# Side-chain replacements in a nanobody against a DUF2653 protein

The target is a DUF2653 domain-containing protein from Bacillales.

Target sequence: MRLDEQDIINAVCLNMSTRKQLEPADIEVVLHWDEEFGYSAEVFWGERSQVLIEANLLEAIEQFMFTQMGERVFRNQIKLDLEDEIVSYIET

Starting nanobody, numbered sequentially along the chain: EVQLVESGGGLVQPGRSLTLSCAASGFKLSGLGLGWYRQAPGKQRELVAAMLGSYTHYADSVKGRFTISRDNAKNSIYLQMNSLRPEDTALYYCAAIDFRDQKQYWGQGTQVTVSS

Predicted starting complex, target first:
């Protein structure tokens, strides 16, 4: 299974909305890849921001799969990759 | 001791309703991914309903008939099952998932049998 950039953004929105008790519409997400720090997300709401590191992205994807796809996937099944955009593969 | 205990299963006629309950002890349900799963004889276990915060998911076969809910004060998870069908016959399990450390908690199951 492949998640595109928008799917990963939606996963991060879900994660932040549940952790901060925010409405998804109030959240903006920018995904990053960096040679030194790897995959991450910047999350903005109001005048606040927070950086989520790769482990937080994987957690968000696990939650997304559970609530949006009805599937329990494990962190070692989730492979982030950089194509034309940041994507994720779910290995079976 | 850490455990989940289901109750409320039984034998019911098609078209009737049941409420399953799942009480957690030894840990708090708040912040966890909550689910009801079922396994019919000879079939694989399937997710019936899932919940995290305000987000819910239902299997297509139960949408509009089943409702997952929780009561944090009672540290309990519920499954309201309406318009029951013979194909809903299964052993029903509740589960709690801590996505931070990937720990999972499972109940022993409660049997639901829908038969005329």
């Amino acid at each position: 299974m492949r998640l595109d950039e928008q799917d990963i953004i939606n996963a991060v929105c879900l994660n932040m909305s549940t952790r901060k008790q925010l409405e998804p519409a109030d959240i903006e997400v920018v995904l990053h890849w960096d040679e030194e720090f790897g995959y991450s997300a910047e999350v903005f709401w109001g005048e606040r921001s927070q950086v989520l590191i790769e482990a937080n992205l994987l957690e968000a994807i696990e939650q997304f799969m559970f609530t949006q796809m009805g599937e329990r996937v494990f962190r070692n099944q989730i492979k982030l990759d950089l194509e034309d955009e940041i994507v994720s593969y779910i290995e079976t | 001791e850490v455990q989940l205990v289901e109750s409320g299963g039984g034998l019911v006629q098609p078209g009737r309703s049941l409420t399953l309950s799942c009480a957690a002890s030894g840990f708090k349900l708040s912040g966890l991914g909550l689910g009801w799963y079922r396994q019919a004889p000879g079939k694989q276990r399937e997710l019936v309903a899932a919940m995290l915060g305000s987000y819910t998911h239902y299997a297509d076969s139960v949408k509009g008939r089943f409702t997952i809910s929780r009561d944090n004060a009672k540290n309990s998870i519920y499954l309201q099952m309406n318009s029951l069908r013979p194909e809903d016959t299964a052993l029903y399990y509740c589960a709690a998932i801590d996505f931070r450390d990937q720990k999972q908690y499972w109940g022993q199951g409660t049997q639901v049998t829908v038969s005329s």

All structures and binding outcomes described here are computed predictions, not measurements.

## 1. Ile97→Pro and Arg100→Pro

Q: In the binder's CDR3, Ile97 rests against target Phe66 and Arg72, while Arg100 grazes target Glu59 and Arg75. What happens to binding with Ile97→Pro and Arg100→Pro?

A: Predicted binding gets far weaker, so the starting design remains the incumbent, the best so far. No reliable bound structure emerges. Proline restricts the backbone and may distort the loop, but this variant cannot separate the replacements.

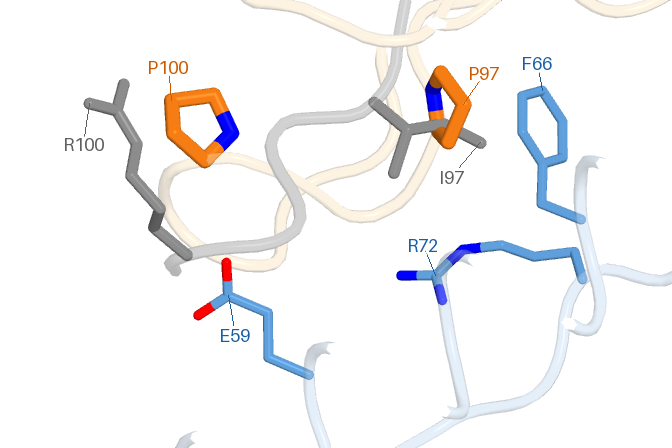
Ile97→Pro and Arg100→Pro overlaid on the earlier pose near target Glu59, Phe66 and Arg72, with old side chains gray, new ones orange and target residues blue. Here and below, any dashes link polar atoms that lie close in one sampled model; some don't hold up in repeat predictions, and the text doesn't count them.

## 2. Arg100→Asn and Gln104→Trp

Q: Binder Arg100 lightly touches target Glu59 and Arg75, and Gln104, also in CDR3, brushes target Arg72 and Phe74. What is the expected effect of Arg100→Asn with Gln104→Trp?

A: The pair is expected to diminish binding greatly, and the incumbent stays. The model cannot place this variant with confidence. Tryptophan may be too bulky for its site, though either replacement could be responsible.

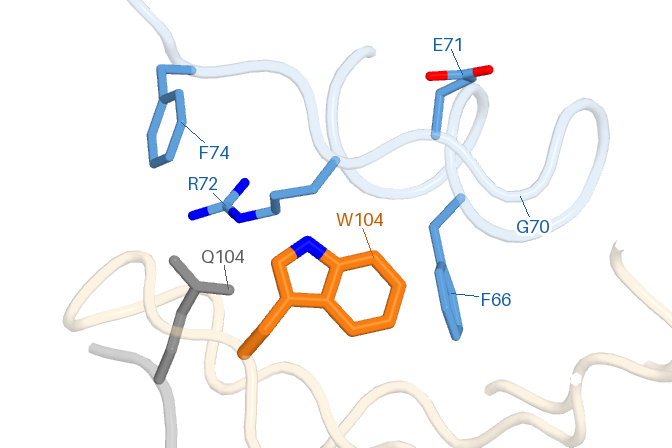
Gln104→Trp with target Phe66, Gly70, Glu71, Arg72 and Phe74.

## 3. Arg100→Pro

Q: Binder Arg100 makes only glancing contact with target Glu59 and Arg75. True or false: Arg100→Pro alone strengthens binding.

A: True, predicted binding improves, and this variant becomes the incumbent. Pro100 settles against target Glu59, and binder Gln104 gains a hydrogen bond to target Arg72. Removing a positive charge near target Arg75 may be what helps. The result also points to Ile97→Pro as the likely problem in variant 1.

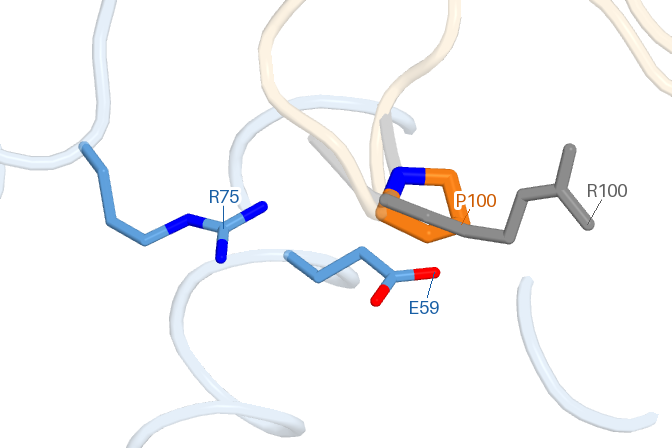
Arg100→Pro with target Glu59 and Arg75.

## 4. Gly35→Leu and Tyr55→His

Q: Gly35 in the binder's CDR1 just reaches target Phe66. Tyr55 in CDR2 lies against target Leu14 and Thr67 and hydrogen-bonds to Ser17. If the binder carried Gly35→Leu and Tyr55→His, would binding get stronger?

A: No, it is predicted to weaken sharply, and neither replacement is kept. There is no dependable complex to inspect. Leucine could crowd target Phe66 where glycine leaves room, but its effect is not separated from the histidine's.

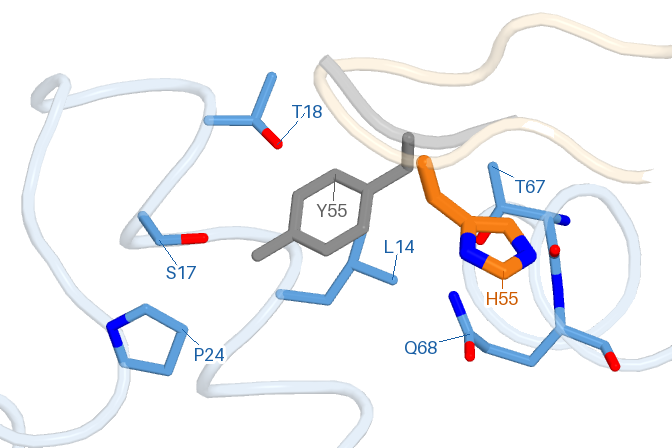
Tyr55→His overlaid on the earlier pose, with target residues including Leu14, Ser17 and Thr67.

## 5. Gly33→Arg

Q: Binder Gly33, in CDR1, also skims target Phe66. Does Gly33→Arg make this a better or a worse binder?

A: A much worse binder, by prediction, so glycine stays. The model finds no convincing way to dock the variant. A long, charged side chain plausibly fits poorly beside the nonpolar ring of target Phe66, or the loop may need glycine's backbone freedom.

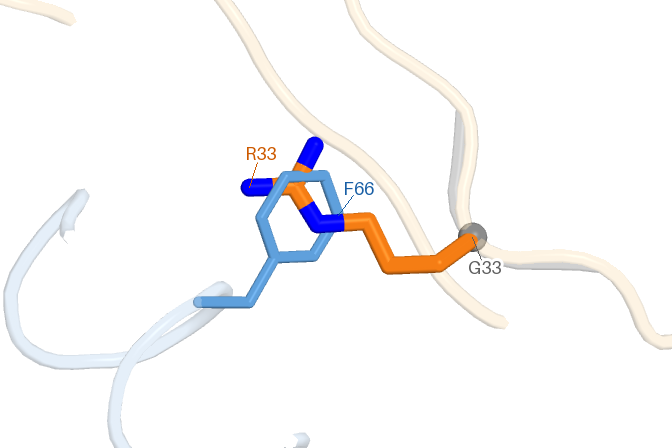
Gly33→Arg overlaid on the earlier pose beside target Phe66.

## 6. Leu34→Ile

Q: Between those glycines, binder Leu34 has only marginal contact with target Phe66. What happens if we go with Leu34→Ile?

A: Very little; predicted binding is roughly unchanged, and the incumbent keeps leucine. Isoleucine touches target Phe66 just as faintly. The side chains match in size and are both hydrophobic, so the target probably meets much the same surface.

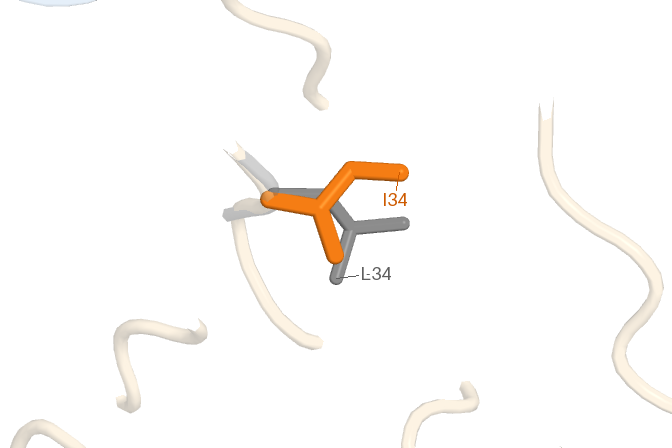
Leu34→Ile, with no target residue close enough to be drawn.

## 7. Lys28→Thr and Gln104→Asp

Q: Binder Lys28, in CDR1, has no lasting contact with the target, while Gln104 hydrogen-bonds to target Arg72. In short, what effect should we expect from Lys28→Thr with Gln104→Asp?

A: They are expected to enhance binding, and both enter the incumbent. Asp104 forms a salt bridge with target Arg72, while Thr28 still makes no steady contact. Pairing opposite charges is the likelier explanation, although neither replacement is tested alone.

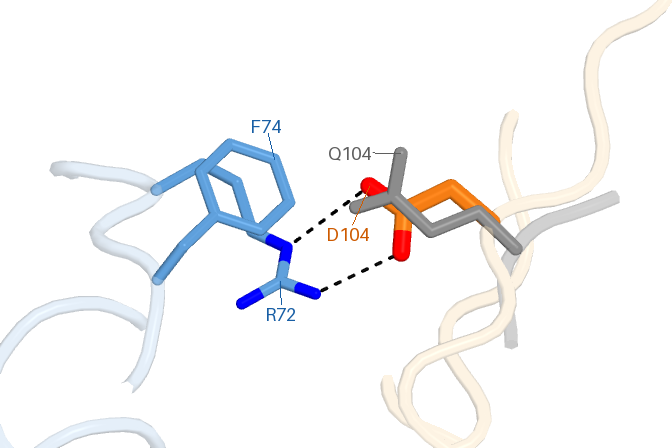
Gln104→Asp with target Arg72 and Phe74.

## 8. Tyr55→Arg

Q: Binder Tyr55 leans on target Leu14 and Thr67 and hydrogen-bonds to Ser17. True or false: Tyr55→Arg strengthens binding.

A: False; modelled binding is essentially unchanged, and tyrosine stays. Arg55 loses the hydrogen bond but still lies against target Leu14 and Thr67. The hydrocarbon part of arginine may stand in for the ring, suggesting that covering this patch matters more than bonding to Ser17.

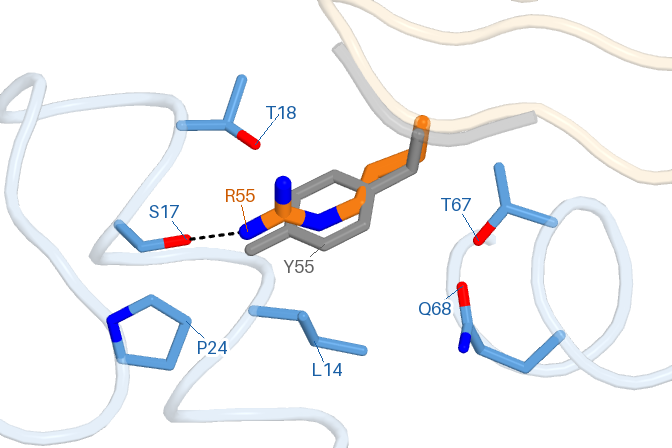
Tyr55→Arg with target residues including Leu14, Ser17 and Thr67.

## 9. Gln102→Arg

Q: In the incumbent's CDR3, Gln102 sits against target Arg75. If the binder carried Gln102→Arg, would it bind more strongly?

A: No, predicted binding weakens instead, and the incumbent stands. Arg102 keeps the contact with target Arg75 but brings its own positive charge close to it. Repulsion between the arginines is the likely cost.

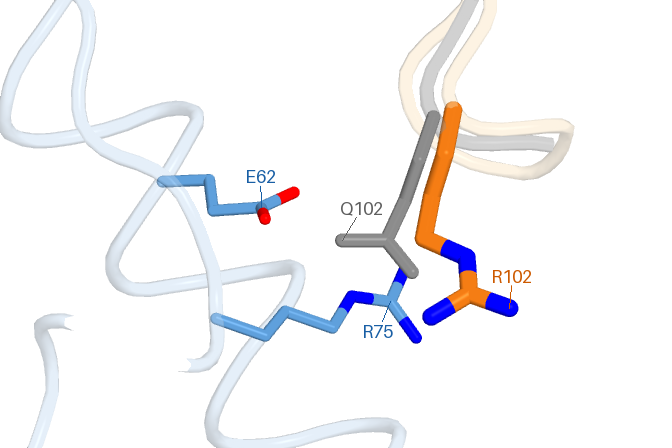
Gln102→Arg with target Glu62 and Arg75.

## 10. Phe99→His

Q: Binder Phe99, in CDR3, nestles against target Glu62, Gln63 and Phe66 and makes a backbone hydrogen bond to Arg75. Would you judge the binder better or worse with Phe99→His?

A: Far worse in the prediction, so phenylalanine is retained. The bound arrangement becomes uncertain. Histidine is aromatic too, but it is smaller and more polar, and probably cannot cover this stretch of target helix as well.

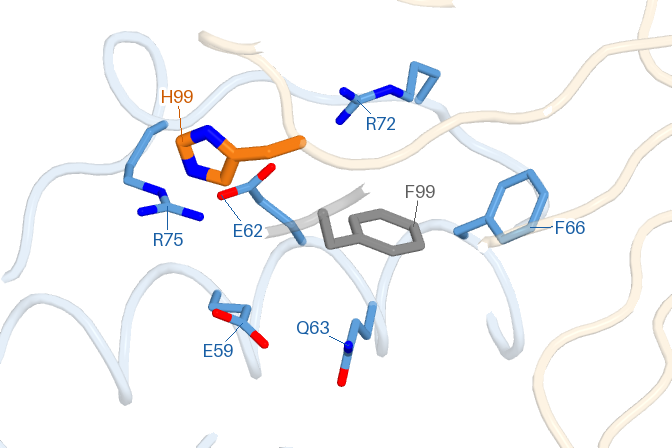
Phe99→His overlaid on the earlier pose, with target residues including Glu62, Gln63, Phe66 and Arg75.

## 11. Ile97→Leu and Phe99→Arg

Q: Binder Ile97 contacts target Phe66 and Arg72, and binder Phe99 meets target Glu62, Gln63, Phe66 and Arg75. What happens to binding with Ile97→Leu and Phe99→Arg?

A: Computed binding gets much weaker, and both are dropped. No trustworthy complex results. Arginine might seem suited to the nearby target glutamate, but losing the phenyl ring may outweigh any attraction. Leucine's different branching could also contribute.

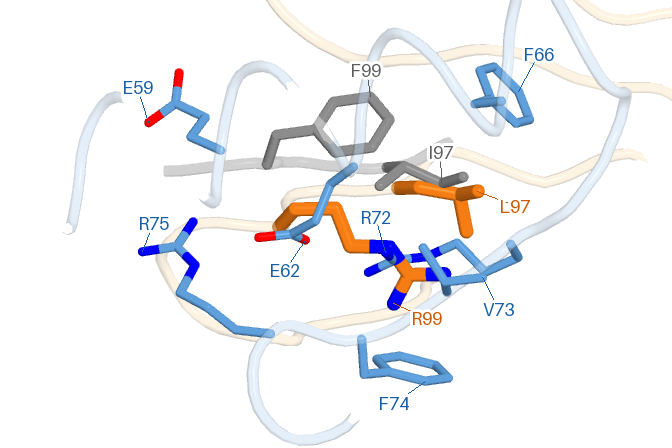
Ile97→Leu and Phe99→Arg overlaid on the earlier pose, with target residues including Glu62, Phe66 and Arg72.

## 12. Pro100→Asn

Q: Binder Pro100 rests on target Glu59. What is the expected effect of Pro100→Asn?

A: It is expected to have little effect, and proline stays. Asn100 only grazes target Glu59 and Arg75, as the original arginine does. Since both neutral residues serve, the gain in variant 3 may owe more to removing arginine than to proline's rigidity or packing. Gln104→Trp also becomes the likelier culprit in variant 2.

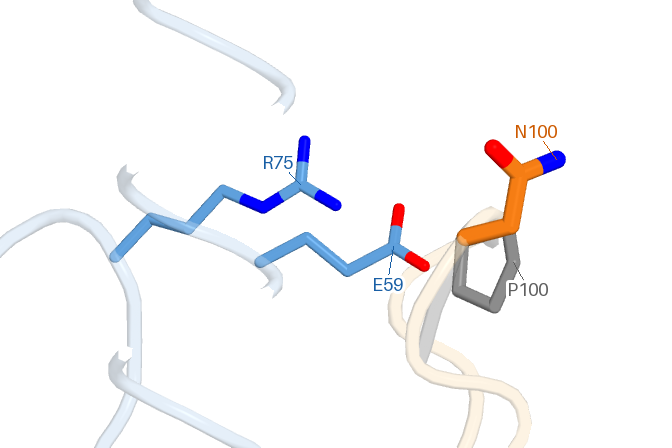
Pro100→Asn with target Glu59 and Arg75.

## 13. Gln102→Glu

Q: Binder Gln102 lies alongside target Arg75. True or false: Gln102→Glu strengthens binding.

A: True, binding is predicted to improve, and Glu102 joins the incumbent. It fits against target Glu62, Phe74 and Arg75 and hydrogen-bonds to the Arg75 backbone. Binder Pro100 also gains a backbone hydrogen bond to target Arg75. These gains apparently outweigh the nearby negative charge of target Glu62. Together with variant 9, this suggests that Arg75 sets the charge preference here.

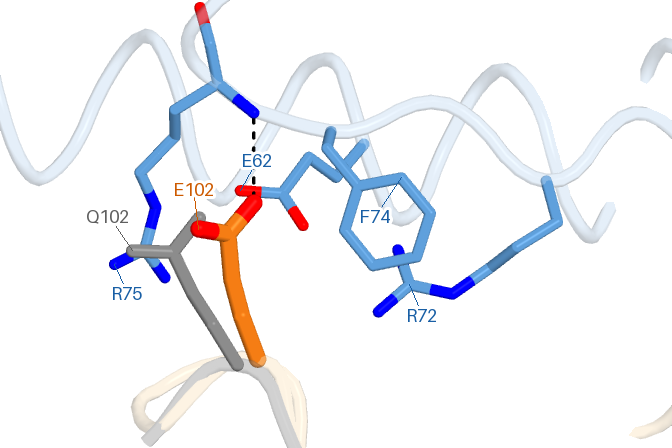
Gln102→Glu with target Glu62, Arg72, Phe74 and Arg75.

## 14. Ile97→Pro

Q: Binder Ile97 presses against target Phe66 and Arg72. If the incumbent carried Ile97→Pro as its only change, would binding get stronger?

A: No, predicted binding would fall steeply, so isoleucine remains. As in variant 1, the model cannot settle on a complex, and here the replacement is isolated. Proline probably gives up hydrophobic contact and, lacking a backbone NH, may also disturb the base of CDR3.

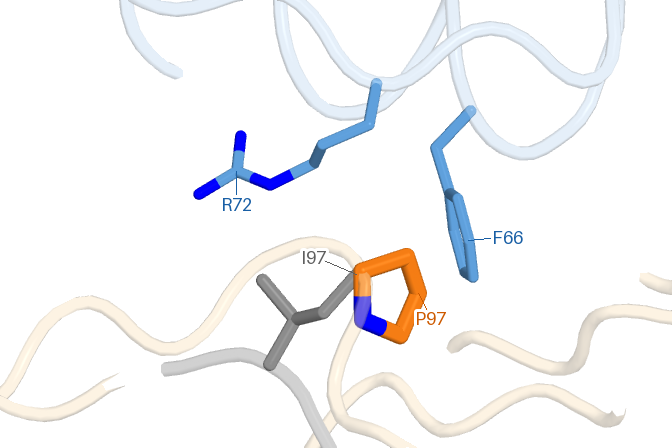
Ile97→Pro overlaid on the earlier pose beside target Phe66 and Arg72.

## 15. Tyr55→Leu

Q: Binder Tyr55 covers target Leu14 and Thr67 and shares a hydrogen bond with Ser17. Does Tyr55→Leu give a better or a worse binder?

A: Neither; predicted binding stays comparable, and the incumbent is unchanged. Like arginine, leucine preserves the contacts with target Leu14 and Thr67 without bonding to Ser17. Neither an aromatic ring nor a hydroxyl seems essential at this position.

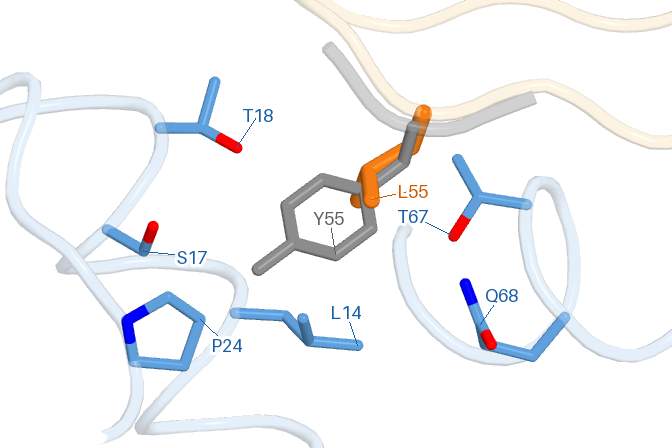
Tyr55→Leu with target residues including Leu14, Ser17 and Thr67.

## 16. Phe99→Tyr and Asp104→Asn

Q: Binder Phe99 lies against target Glu59, Glu62, Gln63 and Phe66, with a backbone hydrogen bond to Arg75. Binder Asp104 forms a salt bridge with target Arg72. What happens with Phe99→Tyr and Asp104→Asn?

A: Predicted binding gets far weaker, and the incumbent holds. The modelled complex is too uncertain to show new contacts. Tyrosine's hydroxyl may not fit against the helix, and neutral asparagine cannot form a salt bridge, but their shares of the loss are unknown.

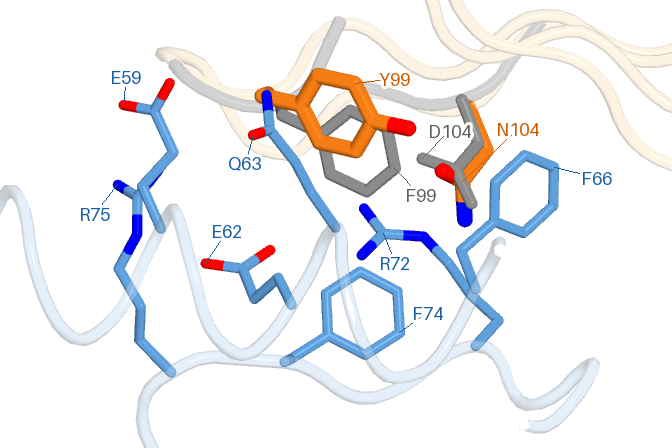
Phe99→Tyr and Asp104→Asn overlaid on the earlier pose, with target residues including Glu62, Phe66, Arg72 and Arg75.

## The final design and what the target favors

The best design overall carries Lys28→Thr, Arg100→Pro, Gln102→Glu and Gln104→Asp. It is predicted to bind far better than the starting nanobody, and its interface is modelled with confidence.

Final sequence: EVQLVESGGGLVQPGRSLTLSCAASGFTLSGLGLGWYRQAPGKQRELVAAMLGSYTHYADSVKGRFTISRDNAKNSIYLQMNSLRPEDTALYYCAAIDFPDEKDYWGQGTQVTVSS

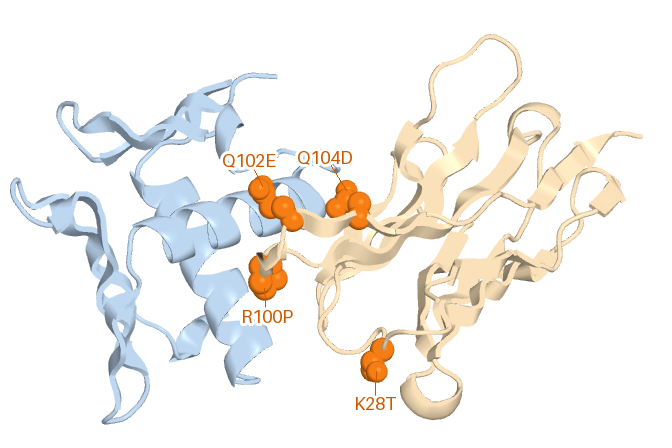
The whole final complex, with the target pale blue, the binder pale orange and side chains that differ from the start as orange spheres.

The predictions favor hydrophobic contact around target Phe66, supplied by binder Ile97 and Phe99, with the nearby Gly33 and probably Gly35 left small. Binder Leu47, Ala50, Leu52 and His57 also line the target between Gln63 and Gly70, though no variant tests them.

Beside that core, they favor acidic side chains facing the target's arginines: binder Glu102 at Arg75 and, probably, binder Asp104 at Arg72. Binder position 100 does well with neutral proline or asparagine. Position 55 accepts tyrosine, arginine or leucine, each reaching target Leu14 and Thr67, and position 34 accepts leucine or isoleucine.

In the binder, the predictions argue against arginine at 33, 100 or 102, proline at 97 and histidine at 99. Leucine at 35, arginine or tyrosine at 99 and tryptophan at 104 also look risky, though that evidence comes only from paired replacements.